Student: An arginine on the target's first helix meets a cluster of acidic binder side chains. The target is an uncharacterized 13.4 kDa protein from Bacillus thuringiensis, and the variants come from a 79-residue minibinder.

Target: MMAIFISIVLVVSFVLFNRVQAKKSIYNYIARQGIQESQLKYIDFHKDFKMGGYWLAVYVEGENPDIYYEYSYQDKKVNFQAYFNSEKAIKKKMWGGSGLTEIEMKKLKYPPLQ

Starting binder: NVREGYPGFKPGDEPKTPEEIELYARIDELSEAIDELEDFMIDHPEEVTGEDVLRLAELIAELARYYRMYDEAVARGQQ

The predicted pose of the binder on its target:
């Protein structure tokens, strides 16, 4: 009984630690792109229970308003992908749409880090 | 297609049936509750109790059950 509870506490602590590390890693990536925090609009951060890891979606002031930036954190790695948001998702303030190609990603105001 | 919650669905993977939509709404509610509890525990560690720890574990387990139900519902809807 005590060993089971201790195991639960250790797992929960690991989960919380990973959440902190995810936020720090994603915001570090954003800062390295040259984006100031004041430019981030409609920040949406949560855990991805289906695919694992964490993600953050956001509009960046100064970028094409039809594009949103998405960051994922899993296995100590940040991945960045931008999307053309769908008209329906924009209307509902939700995320969704088609991912930019590698060439289109390089043309962003704040392109992926090397 | 109406997208519910994020990170979303690949094109064509959105909830389609009334059962899928309802189950995903439950998943979204549980995900939000977990996010809120995790942020509370991180932001106010001195206020965290053993009950909070057990509640988080219970919510995670419940969410896993709903994902299994959702996957089964998707399989039924594709027949």
């Amino acid at each position: 009984m005590m060993a089971i509870f201790i195991s639960i506490v250790l797992v929960v602590s690991f989960v919380l630690f990973n959440r902190v590390q995810a936020k720090k890693s994603i915001y570090n990536y954003i800062a390295r792109q040259g984006i100031q925090e004041s430019q981030l609009k409609y920040i949406d951060f949560h855990k991805d229970f289906k695919m694992g890891g964490y993600w953050l979606a956001v509009y960046v002031e100064g970028e094409n308003p039809d594009i949103y930036y998405e960051y994922s954190y899993q296995d100590k790695k940040v991945n960045f992908q931008a999307y053309f948001n769908s008209e329906k998702a924009i209307k509902k303030k939700m995320w969704g749409g088609s991912g930019l190609t590698e060439i289109e990603m390089k043309k962003l105001k704040y392109p992926p880090l090397q | 297609n109406v997208r519910e919650g994020y990170p979303g669905f690949k094109p064509g993977d959105e909830p389609k049936t009334p059962e899928e939509i309802e189950l995903y709404a439950r998943i979204d509610e549980l995900s939000e509750a977990i996010d809120e509890l995790e942020d509370f525990m991180i932001d106010h560690p001195e206020e965290v109790t053993g009950e909070d720890v057990l509640r988080l574990a219970e919510l995670i387990a419940e969410l896993a059950r709903y994902y299994r139900m959702y996957d089964e519902a998707v399989a039924r809807g594709q027949q």

Tutor: That is the target's Arg19, paired with the binder's Asp35, Glu38 and Asp39. Structures and outcomes alike are computed, not measured, with each swap judged from its modelled interface.

Student: The first round is Tyr6Ile, Asp35Glu, Glu38Ala and Leu63Tyr. On the target, the old residues respectively graze Trp95, pair with Arg19, bridge Arg19 and Lys47, and touch Phe49. Should affinity rise or fall?

Tutor: Neither is expected, so the start remains the running best. Ala38 loses its salt bridges, while Glu35 adds hydrogen bonds to target His46 and the Lys47 backbone, possibly compensating.

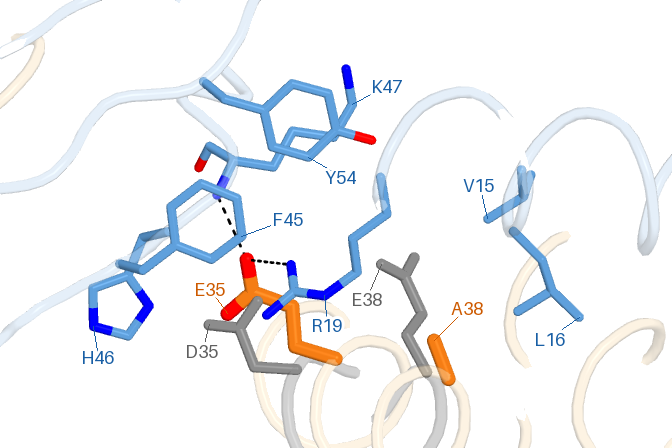
Asp35Glu and Glu38Ala near target Arg19, His46 and Lys47, with old side chains gray, new ones orange and target residues blue. These views use one predicted model apiece and draw its polar contacts as dashes; a bond that most other predictions lack is treated as absent in the text.

Student: Binder Tyr6 brushes target Trp95, and Glu38 also lies against target Leu16. Do Tyr6Pro and Glu38Leu make binding less effective?

Tutor: Yes, far less, by prediction. Pro6 meets Trp95, and Leu38 contacts target Val15, Leu16 and Arg19. Lost salt bridges may hurt here without Glu35 to compensate, though proline could share the blame.

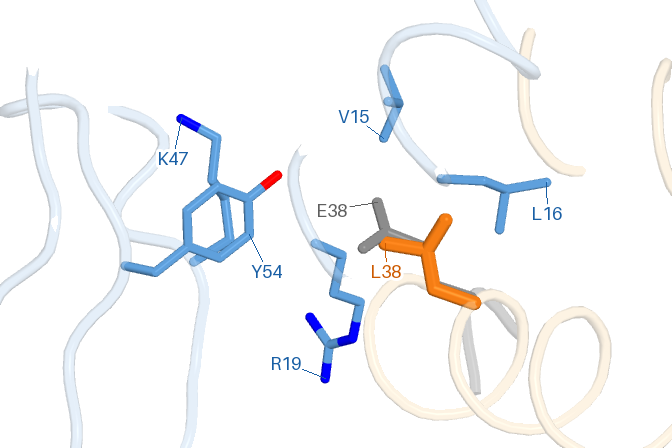
Glu38Leu beside target Val15, Leu16 and Arg19.

Student: What about Val2Asp, at a loop position with no lasting target contact? Worth it?

Tutor: Probably; a slight gain is predicted, making this the running best. Asp2 has no stable contact either, but the binder shifts and its Arg3 reaches target Phe84 and Glu104, suggesting an indirect effect.

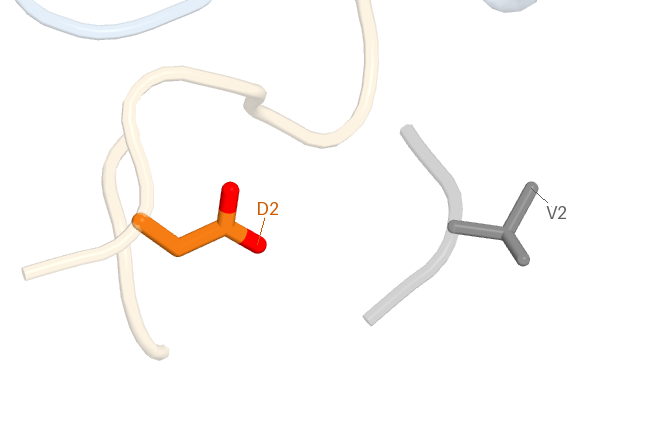
Val2Asp, with the old binder laid onto the new pose.

Student: Binder Gly5 skims the target loop around Gly96, while Asp39 pairs with target Arg19 and Lys23. Are Gly5Lys and Asp39Tyr affinity-enhancing or affinity-reducing?

Tutor: Expected to be strongly reducing. Lys5 finds no partner and Tyr39 only grazes Arg19. Lost charge pairing may contribute, but the swaps aren't separated.

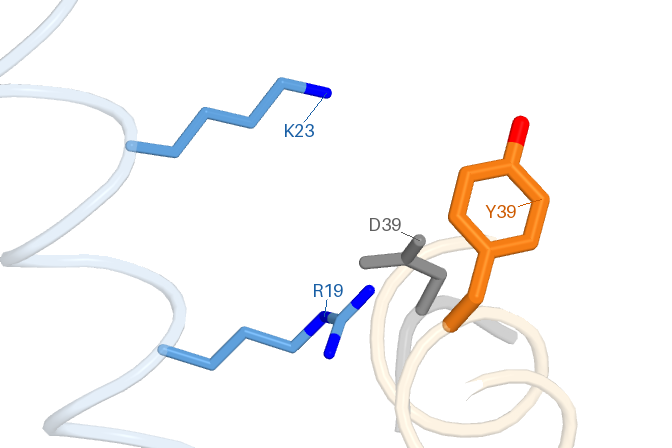
Asp39Tyr beside target Arg19 and Lys23.

Student: Besides Phe84 and Glu104, binder Arg3 holds target Ser98; Asp28 holds nothing. Do Arg3Phe and Asp28Phe weaken binding?

Tutor: No, predicted binding is about equal. Phe3 disengages and Phe28 brushes target His46. A new salt bridge from binder Lys10 to target Asp48 may offset the loss.

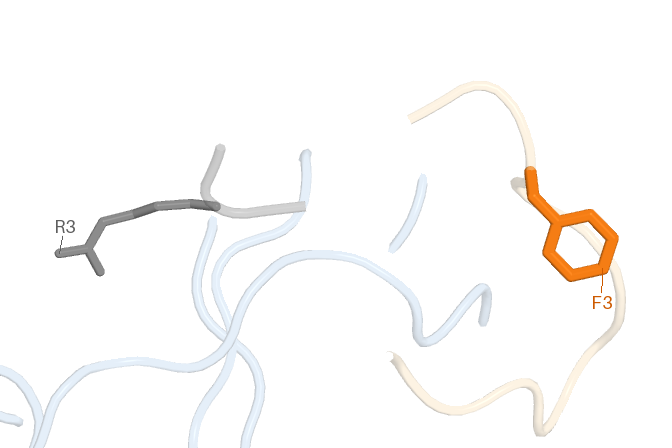
Arg3Phe, with the old binder overlaid on the new pose.

Student: Is the same Arg3Phe worth pairing with Val53Ile? That second-helix valine rests on target Val9 and Val12.

Tutor: Not for binding; no change is expected. Phe3 now meets target Tyr83, Gly96 and Gly97. Ile53 keeps valine's partners, so the extra carbon apparently adds little.

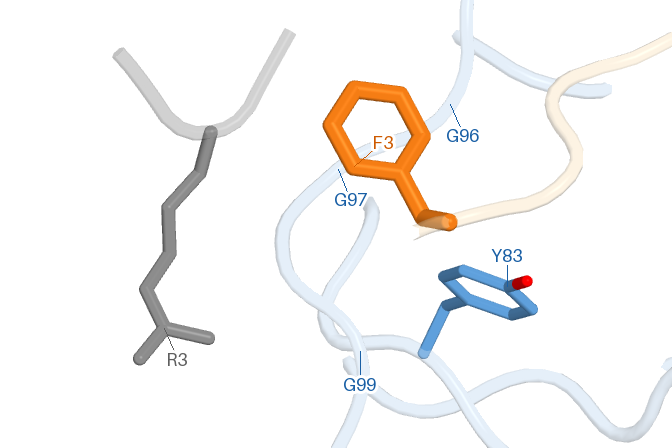
Arg3Phe near target Tyr83, Gly96 and Gly97.

Student: Take Arg3Phe with Glu4Ala, Ser31Ala and Gly77Ser. Glu4 hydrogen-bonds to target Ser86, Ser31 touches target Phe49, and Gly77 is unengaged. Enhancing or reducing?

Tutor: Expected to be neither. Phe3 moves to target His46, Ala4 reaches target Met94, and Ala31 keeps Phe49. The loop seems to trade one set of contacts for another.

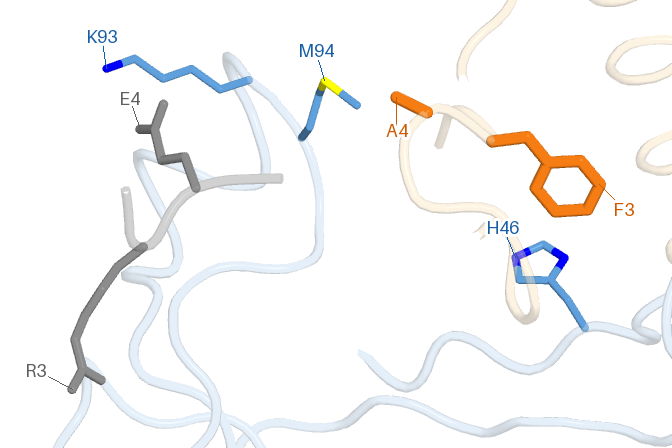
Arg3Phe and Glu4Ala near target His46 and Met94.

Student: Glu4Ser changes that same Ser86 partner, and Ala57Trp replaces a light touch on target Ile8. Is the binder less effective?

Tutor: No, about equally effective in the model. Ser4 skims target Trp95 and Gly96, while Trp57 covers Ile8 and Val11. Added packing may balance lost polar contacts.

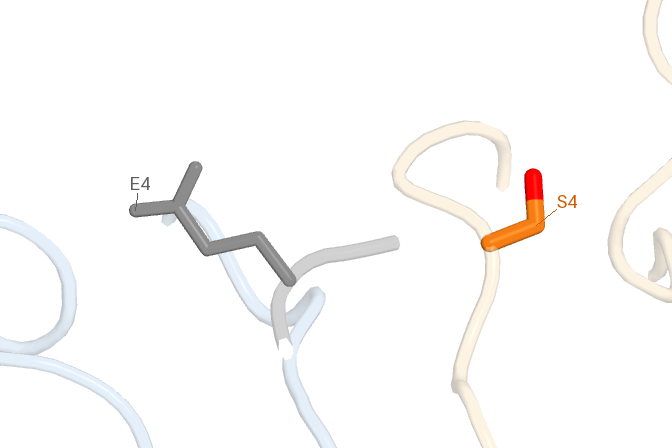
Glu4Ser, with the old binder superimposed on the new pose.

Student: Consider Asp2Gln, Asp39Gln, Val53Phe and Leu54His. Asp2 is free, Asp39 has its salt bridges, Val53 meets target Val9 and Val12, and Leu54 meets target Phe5 and Ile8. Worthwhile?

Tutor: No real change is predicted. Gln2 hydrogen-bonds to the target's Gly97 backbone and Gln39 to Arg19. Phe53 keeps both valines, while His54 keeps only Phe5. Gains and losses may cancel.

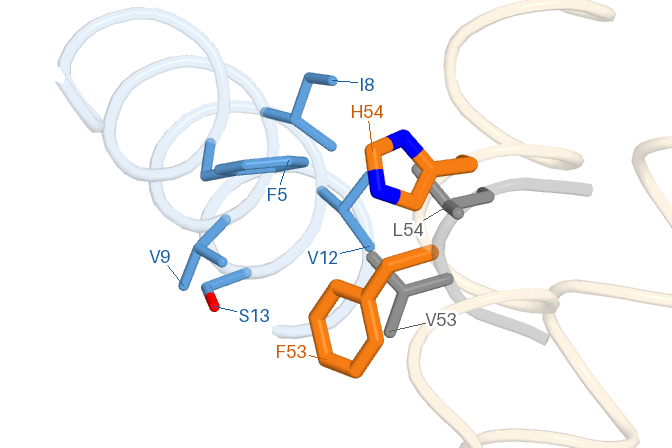
Val53Phe and Leu54His against target Phe5, Ile8, Val9 and Val12.

Student: Now Arg3Phe and Asp28Phe return with Gly50Ala and Ile60Leu. In the second helix, Gly50 grazes target Phe5 and Ile60 lacks a regular partner. Which way should affinity go?

Tutor: Up, by prediction, and all four swaps enter the running best. Ala50 nestles against Phe5, and Leu60 reaches target Val15 and Lys47. The phenylalanines alone changed little, so better nonpolar fit from one or both second-helix swaps is the likely reason.

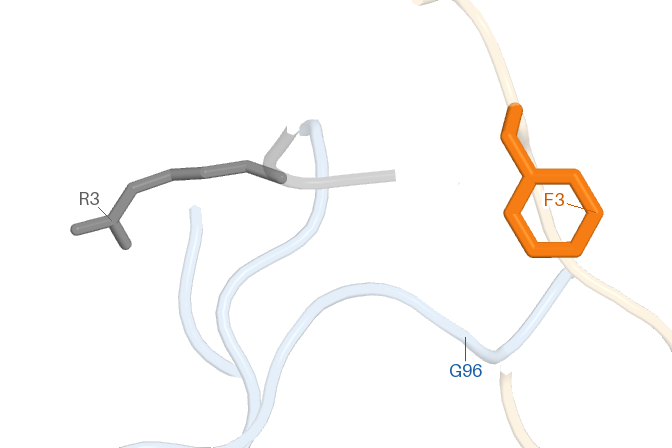
Arg3Phe near target Gly96.

Student: Binder Lys10 brushes target Glu70, and Tyr67 lies against target Phe49 and Lys50. Do Lys10Gly and Tyr67Lys impair binding?

Tutor: No, it is predicted to be slightly stronger, and both carry forward. Gly10 is unengaged, and Lys67 keeps both neighbours but loses tyrosine's hydrogen bond to the Lys50 backbone. The contacts don't explain the gain.

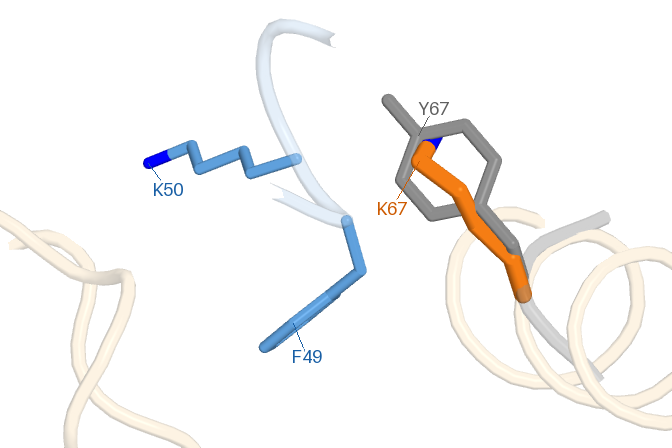
Tyr67Lys beside target Phe49 and Lys50.

Student: Are Asp35Glu and Asp39Gln worth making? Both aspartates pair with target Arg19, and Asp39 with Lys23 too.

Tutor: Probably not; binding is predicted to fall. Glu35 retains its salt bridge, but Gln39 offers Arg19 only a hydrogen bond. Losing that charge may be the cost, perhaps masked earlier by Gln39's accompanying swaps.

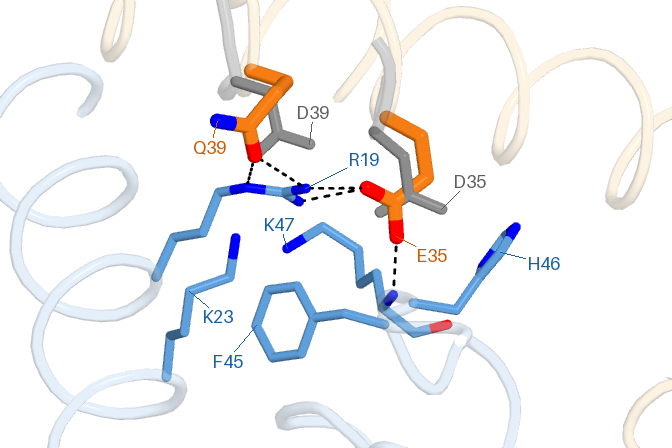
Asp35Glu and Asp39Gln near target Arg19, Lys23 and His46.

Student: Binder Gly10 has no partner, and Ile27 in the first helix touches target Phe49. Would Gly10Lys with Ile27Leu enhance or reduce affinity?

Tutor: They are expected to enhance it, giving a new running best. Leu27 keeps Phe49, and the restored Lys10 now lies on target Trp55 and pairs with Asp48 and Glu70. Its charge suits that acidic patch, but lysine did little there just before its removal, so context probably matters.

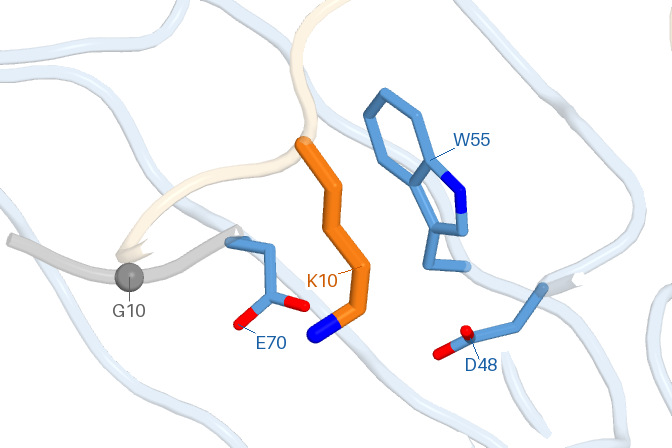
Gly10Lys among target Asp48, Trp55 and Glu70.

Student: Binder Ile42 contacts target Leu16, Arg19 and Val20. Does Ile42Thr make it a poorer binder?

Tutor: No, about equal by prediction, so isoleucine stays. Thr42 still touches Leu16 and Val20, which may be enough.

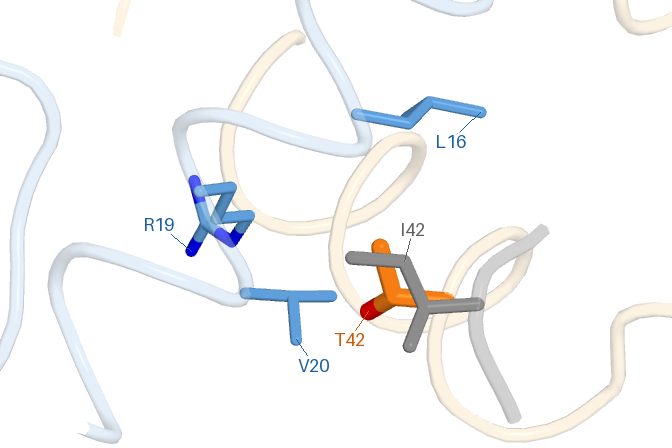
Ile42Thr beside target Leu16, Arg19 and Val20.

Student: How about Pro11Trp with Glu38Asp? Loop residue Pro11 sits among target Trp55, Tyr68, Glu70, Tyr83 and Trp95, while Glu38 holds target Arg19, Lys47 and Tyr54. Worth it?

Tutor: Probably not; weaker binding is predicted. Trp11 keeps Tyr83 but trades the other rings for target Gly96 and Gly97, and the shorter Asp38 loses Lys47 and Tyr54. Excess bulk, insufficient reach or both could be responsible.

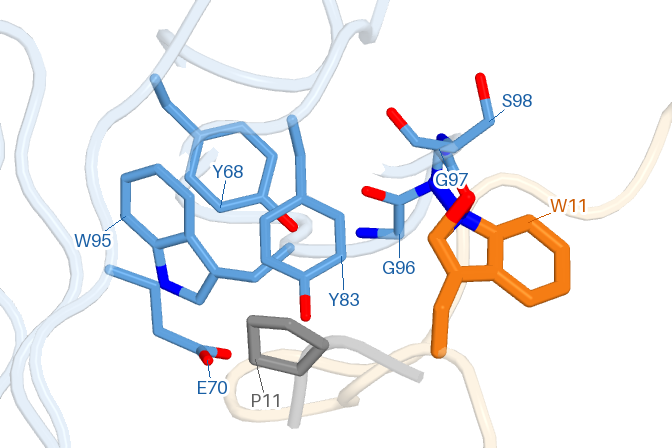
Pro11Trp near target Tyr68, Tyr83, Trp95 and Gly96.

Student: Which variant ranks highest overall?

Tutor: The one from round thirteen, predicted to bind far better than the start. It carries Val2Asp, Arg3Phe, Ile27Leu, Asp28Phe, Gly50Ala, Ile60Leu and Tyr67Lys.

Final binder: NDFEGYPGFKPGDEPKTPEEIELYARLFELSEAIDELEDFMIDHPEEVTAEDVLRLAELLAELARYKRMYDEAVARGQQ

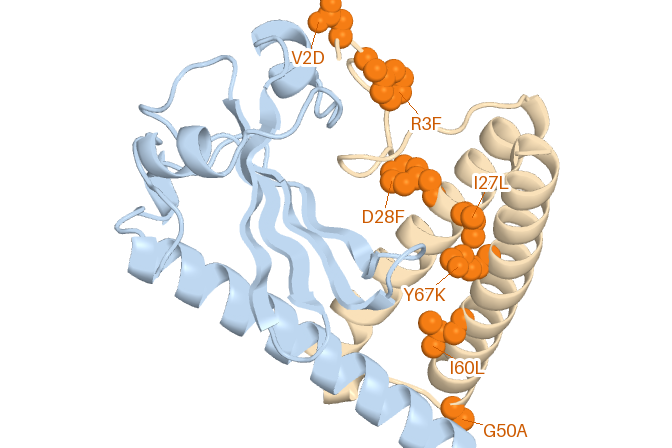
The final complex, with the target pale blue, the binder pale orange and side chains that differ from the start as orange spheres.

Student: So what does this target want?

Tutor: The predictions favor acids at binder positions 35, 38 and 39, facing target Arg19, Lys23 and Lys47, and nonpolar side chains at 50, 53, 54 and 60 along the target's hydrophobic helix. Binder Leu27, Leu63 and Lys67 surround target Phe49. In the loop, they favor compact Pro11 among the target's aromatic rings and, depending on context, Lys10 beside its acids.

Positions 42 and 53 tolerate some variation. The cautions come from combined swaps, but the predictions lean against bulk at 11, shortening Glu38, and removing the charge at 38 or 39 without compensating contacts.